Substitutions in a minibinder against a beetle carbonic anhydrase

The target was carbonic anhydrase from Cucujiformia: MMGVMESVDDERMAVDWGYCEINGPHSWVSKFPDAAGERQSPIDISPVSVTKFHTEERLQWKYEPESSTKLENTGAAWKVGVKGKGSELKGGPLDDEYVLDQFHCHWGETNDKGSEHTIDGEPFAGELHMVHWNSAKYADINEAASNPDGLSVLGVFLKPGKKNDELEKVVKYLDQITHKGDVVEIPESIDPKLLIPKDTGGYYTYHGSLTTPPCSECVIWVVFKEPIEVSDEQLNAFRQIRKYNKNDEICCDANCDGYVKKNFRPTVPIGEREVKECRQ

The starting binder was: MSRAERILASLREGRAEAFARRAREIQESGGPGSPEARKRMARLVELYEFFEAQYEAAMERLREERRRRRR

Backbone model:
């Protein structure tokens, strides 16, 4: 009998989730059982299979640029925190008003992959997520995340192209959040509206989950059809932040060099779910 | 086996446990053998097989890396 397999529970407890071979998306369900759920994200979106729909109220967002102030390295991504409740999302598929909490991105090692959602099996270079929570029904984002209508996330695909001037307001401070847990206050306003395509082409919407642990099935997804352009230099800057705090360089496997070179979850089976399309 | 390979194998065991629990929940929540329970079980199996394929690919990459390092 080979003894090297004896400490199953100890080995599981010693490894935080991530995107390496040993702690990556396929293993998350070991600690986060919602990852085995029936409404997981991201998914591949097949435009020929969607159901077109119309709403009385258009999807609408109103953001307060001065509220987007805190840039953090989470160890898995950079994240811009939004203060207050003045940045709002409503209409479209939403029955309530939602409040912006934060936005962040997912990317890949190279520009030919990196988005979480895909269109007809094709990824984009990255995907920006604007995370909102239902402040009409719930007291805070943690309570909201326990409910199927708790969050709404706007997904914006990133493709290589021209530099995005609003995104640059984040990118130019990434070297001040090199390590996990690093935080900087951004000294200028960032308007999240300028990170959404002017002509969205419409959007897809479906019920899904957080794409990171705990993978809670609490998200009404809104994925815009049209990408925004970002430069190769901006995408490369995302890849320069590190997974670990300055004092704890614990590589997940032999291929790990400590950089967040990729942080996207592969698409999961859609199951019996319906994806709806709106051209607002 | 390397430490990374052992960790990956142990996480696979936890995944199997989580899927087994989900399967029992599906069987217990509907009438025995109901059409709805069968559809939910089929989707669960599809997801399990999806993760198993990713596990096999990840394990092969770790084995290949171990062989390369010994060169």

All structures and effects on binding were computed, and none was measured.

1. The first mutant combined I7N and E46M. Binder I7, in helix 1, had packed against target E11, V15 and I22, and binder E46, in helix 2, against target P269. Together the substitutions were predicted to impair binding severely. No reliable pose emerged. Asparagine probably suited the nonpolar V15 and I22 poorly, although E46M may have contributed.

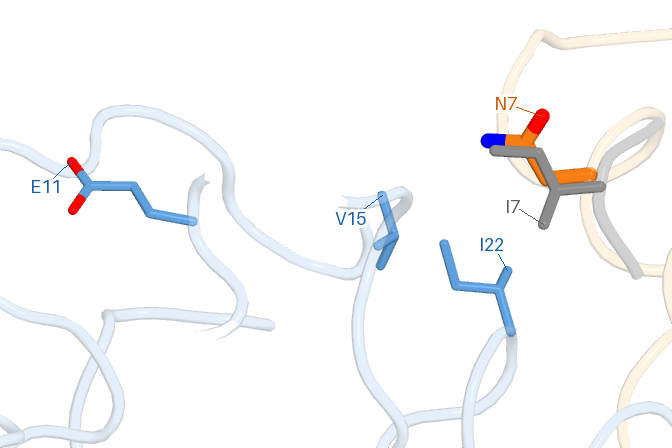
I7N is shown with target E11, V15 and I22, with the old side chain gray, the new one orange and target residues blue. Dashes in these pictures mark polar contacts in a single prediction; the description keeps to bonds found in a majority of the models.

2. L8K replaced a leucine lying against target I22 and H26, and R61Y an arginine salt-bridged to target E21. With both introduced, predicted affinity fell. The binder could not be placed confidently. A charge on a nonpolar contact, the loss of an ion pair, or both could have been responsible.

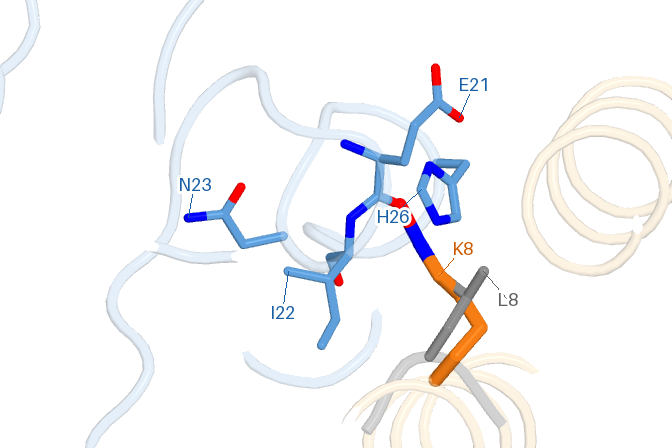
L8K is shown with target E21, I22, N23 and H26.

3. S34D altered a loop serine with no persistent target contact, and Q54R a helix 2 glutamine resting on target H26. For this pair, modelled binding got worse. R54 lay against target P266, and D34 made no lasting contact. Binder R22 gained a salt bridge to target E38, but binder L8 and R61 lost their packing on target I22 and E21, which may have outweighed it.

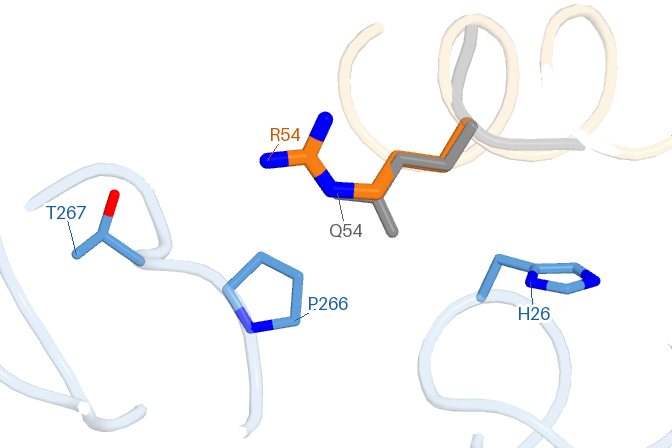
Q54R is shown with target H26, P266 and T267.

4. E65Q neutralized a helix 2 glutamate that packed against target A254 and N255. The substitution had essentially no predicted effect on binding, and the starting design remained the baseline. Q65 still touched N255, suggesting that this contact did not require a charge.

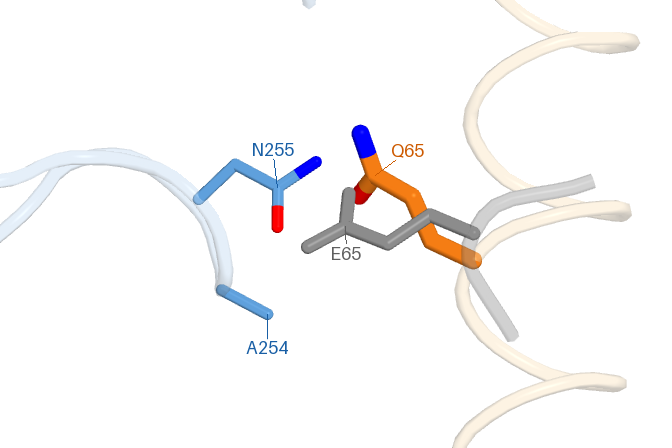
E65Q is shown with target A254 and N255.

5. R22E reversed the charge of an arginine hydrogen-bonded to the backbone of target P33, while E65A shortened the side chain beside target A254 and N255. With these introduced, computed affinity fell sharply. The model found no dependable pose. Glutamate cannot replace arginine as a hydrogen-bond donor and may have been repelled by target E38, but the truncation at position 65 could also have mattered.

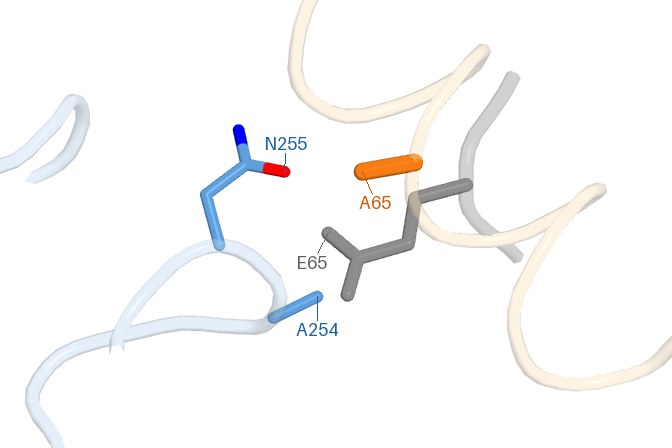
E65A is shown with target A254 and N255.

6. A18G removed a methyl group that grazed target V29, and E46L replaced the glutamate on target P269. Predicted binding became much worse. The binder's placement was uncertain. Glycine may have destabilized helix 1; alternatively, position 46 may have disfavored nonpolar residues, which would also fit mutant 1.

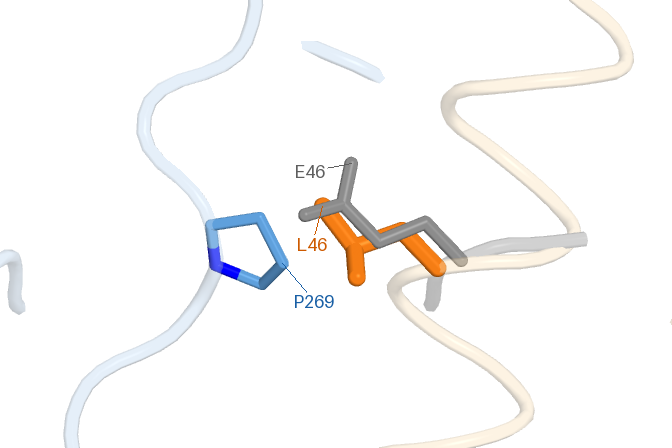
E46L is shown with target P269.

7. S10G changed a serine in light contact with target V8, E11 and R12, and R61E reversed the charge paired with target E21. The combination was predicted to impair binding. G10 only brushed R12, while E61 stayed against E21 without a salt bridge. Facing like charges were a plausible cause, as was a more flexible helix.

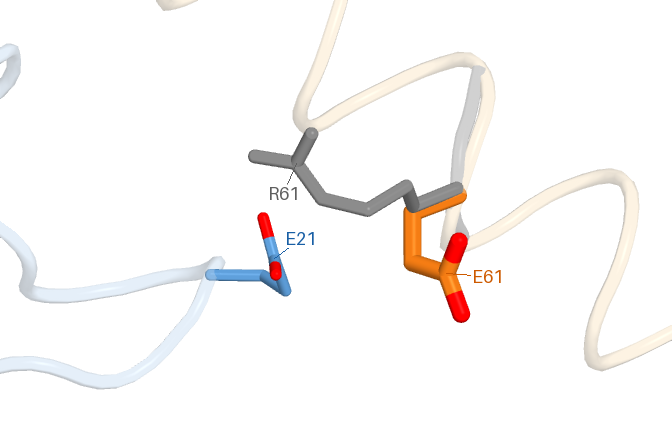
R61E is shown with target E21.

8. L11N replaced a leucine packed against target R12, S27 and S30. R69F replaced an arginine near the end of helix 2 that touched target A254 and hydrogen-bonded to its backbone. With both introduced, predicted affinity held steady, and the baseline was kept. N11 contacted S27 and formed a hydrogen bond to the backbone of target I22, whereas F69 had no stable partner. Either both sites were tolerant or their effects cancelled.

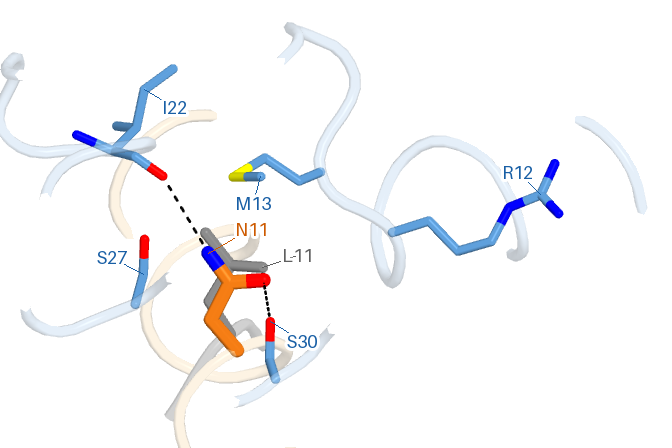
L11N is shown with target R12, M13, I22, S27 and S30.

9. M1I changed the binder's first residue, which had no consistent contact with the target. Here, computed binding got worse. No trustworthy pose was obtained, and the contacts offered no explanation.

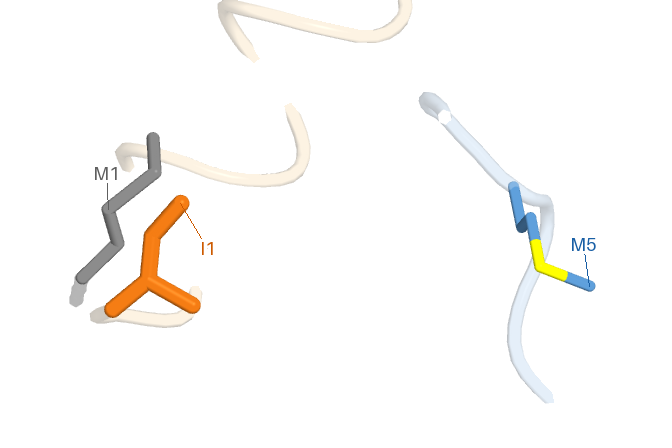
M1I is shown with target M5.

10. E17D shortened a glutamate salt-bridged to target R12, and R40D replaced an arginine salt-bridged to target E38. These substitutions were predicted to impair binding greatly. The complex had no well-defined pose. Aspartate at position 17 may have fallen short of R12, while at position 40 it probably faced repulsion from E38.

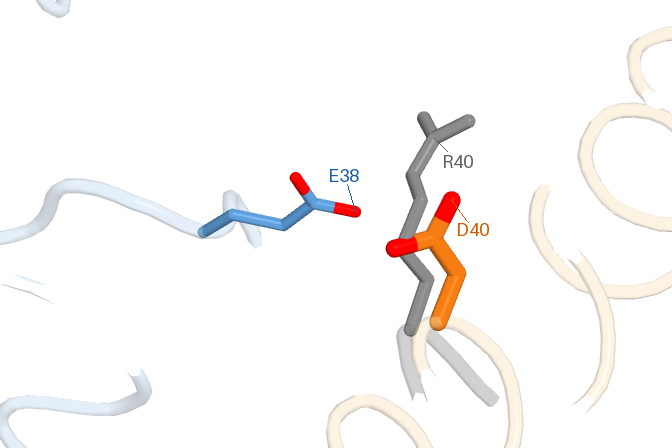
R40D is shown with target E38.

11. R15M was paired with Q54R. Binder R15, in helix 1, had packed on target V29 and hydrogen-bonded to the backbone of target H26; binder Q54 had rested on H26. With the pair introduced, predicted affinity rose, and this mutant became the baseline. M15 kept the V29 contact without the hydrogen bond, and R54 skimmed target H26, P266 and T267. Binder A18 gained contact with target P33, while binder L8, L11 and E46 lost their packing on target H26, S27 and P269, respectively. An uncharged side chain may have suited V29 better, but neither substitution was tested alone.

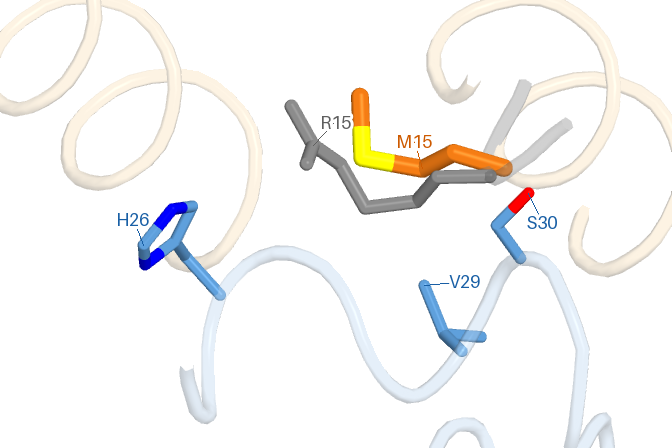
R15M is shown with target H26, V29 and S30.

12. L11F enlarged a leucine that, in the new baseline, packed against target S30 and shared a backbone hydrogen bond with it. Modelled binding stayed about where it was, and leucine was retained. F11 preserved both interactions and also reached target R12, S27 and K31. Broader contact with this polar surface apparently added little.

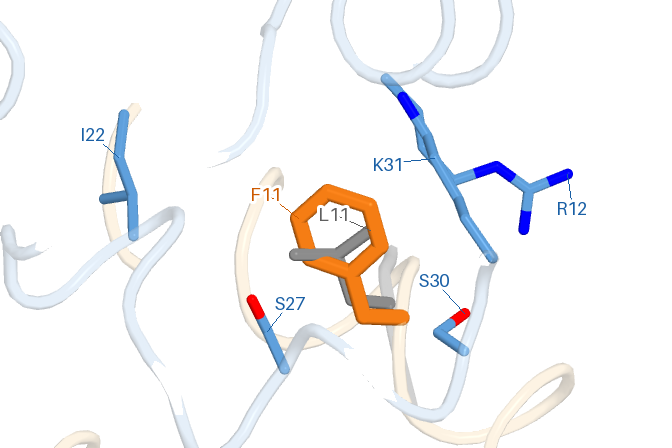
L11F is shown with target R12, I22, S27, S30 and K31.

13. M15F replaced the methionine on target V29, and R69L an arginine now only grazing target A254 and N255. The two were predicted to improve binding, and both entered the baseline. F15 packed on V29, L69 lightly touched A254, and binder F51 lost its packing on target H26. A rigid aromatic ring may have covered the valine more effectively, although a contribution from L69 could not be excluded.

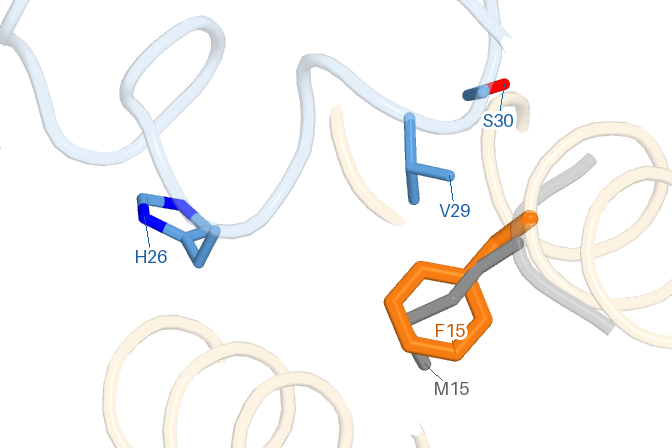
M15F is shown with target H26, V29 and S30.

14. G14A added a methyl group in helix 1, where glycine had just touched target V29 and S30. With it introduced, computed affinity fell steeply. A14 packed against S30. Binder S10 gained a backbone hydrogen bond to target R12, and binder K39 a salt bridge to target E272, but binder L8 and A18 lost contact with target I22 and P33. The methyl group probably shifted a helix that needed to lie close to the target.

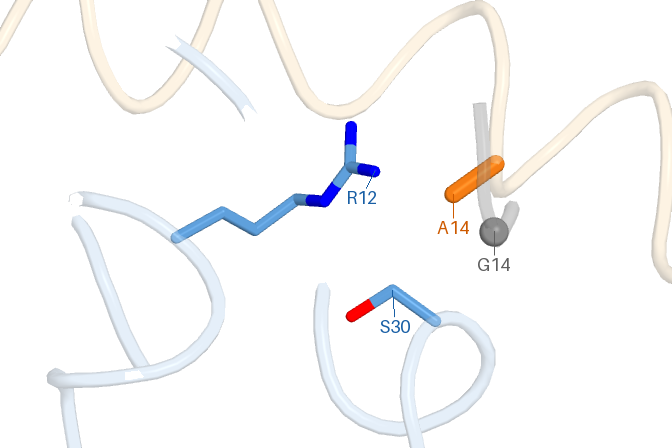
G14A is shown with target R12 and S30.

15. L11M replaced the leucine on target S30, and R43Q a helix 2 arginine that packed on target G271 and formed a salt bridge with target E272. For this mutant, predicted binding got worse. M11 kept the S30 interactions and added target R12; Q43 kept G271 but lost the ion pair. Since position 11 had appeared tolerant, the missing charge was the likelier cause.

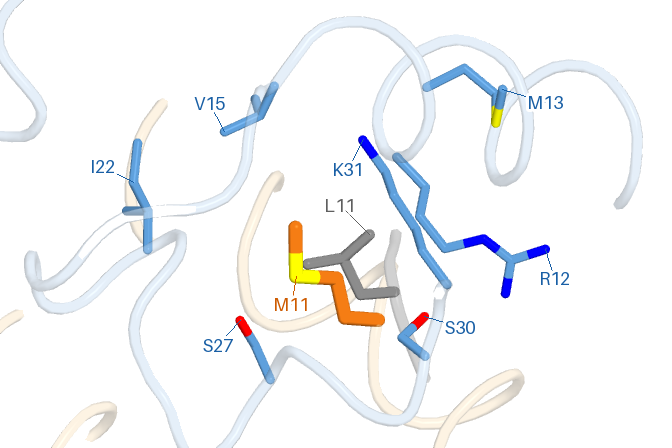
L11M is shown with target R12, S27, S30 and K31.

16. L8I changed the branching of the leucine on target I22, and R22E replaced an arginine that was salt-bridged to target E38 in this baseline. The pair was predicted to impair binding heavily. No convincing pose remained. The parallel with mutant 5 suggested that a negative charge near E38 was unfavorable, though isoleucine may also have fitted poorly.

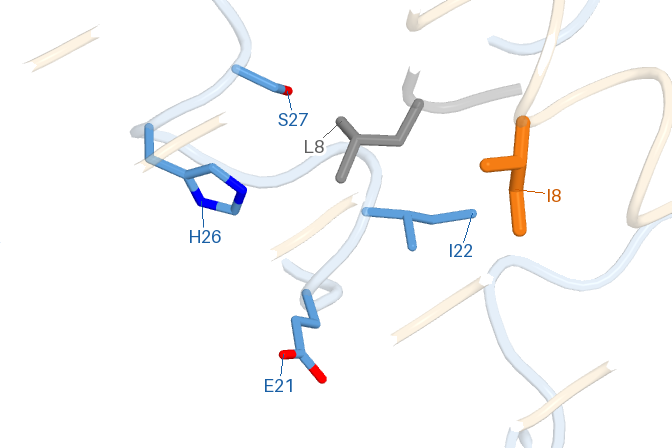
L8I is shown with target E21, I22, H26 and S27.

17. F51Y added a hydroxyl to a helix 2 ring that made only glancing contact with target P25, H26, A35 and R265. With it introduced, predicted affinity rose, and the mutant became the baseline. Y51 packed on target V29 and A35 and hydrogen-bonded to both R265 and the A35 backbone. Binder K39 gained packing on target E272, and binder E46 regained target P269. The hydroxyl probably anchored a loosely held ring by engaging nearby polar groups.

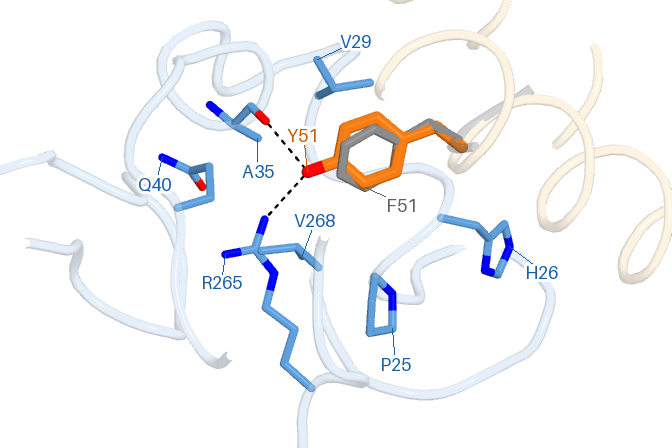
F51Y is shown with target P25, H26, V29, A35 and R265.

The best design carried R15F, F51Y, Q54R and R69L, and was predicted to bind far better than the starting binder, in a confidently modelled pose.

Its sequence was: MSRAERILASLREGFAEAFARRAREIQESGGPGSPEARKRMARLVELYEFYEARYEAAMERLREERRRLRR

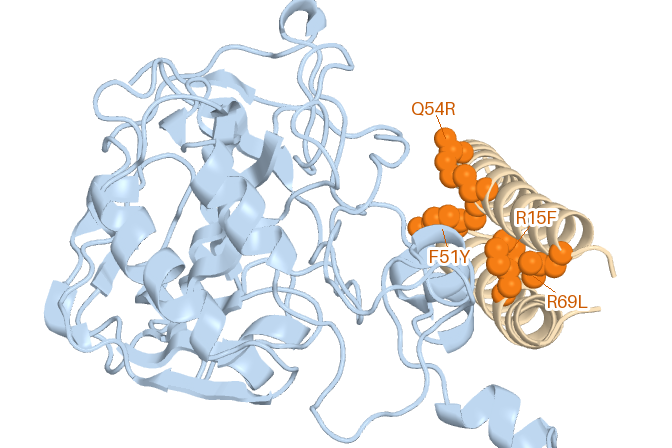
The final complex is shown with the target pale blue, the binder pale orange and the side chains that differ from the start as orange spheres.

Overall, the predictions favored a nonpolar center, with binder F15 and F19 on target V29, and binder L47 and F50 on target P269. Beside it, binder I7 and L8 covered target I22. Positions 19, 47 and 50 were never varied, so their role rested on contacts alone. The clearest preferences, each isolated by a single substitution, were for tyrosine at binder position 51, hydrogen-bonding to target A35 and R265, and for glycine over alanine at position 14.

Paired substitutions suggested keeping arginine at binder positions 22, 40, 43 and 61, near target E38, E272 and E21. Binder positions 11, 65 and 69 appeared more permissive. The predictions argued against acidic residues facing the target's glutamates, polar replacements at positions 7 and 8, and added bulk where helix 1 passed closest to target S30.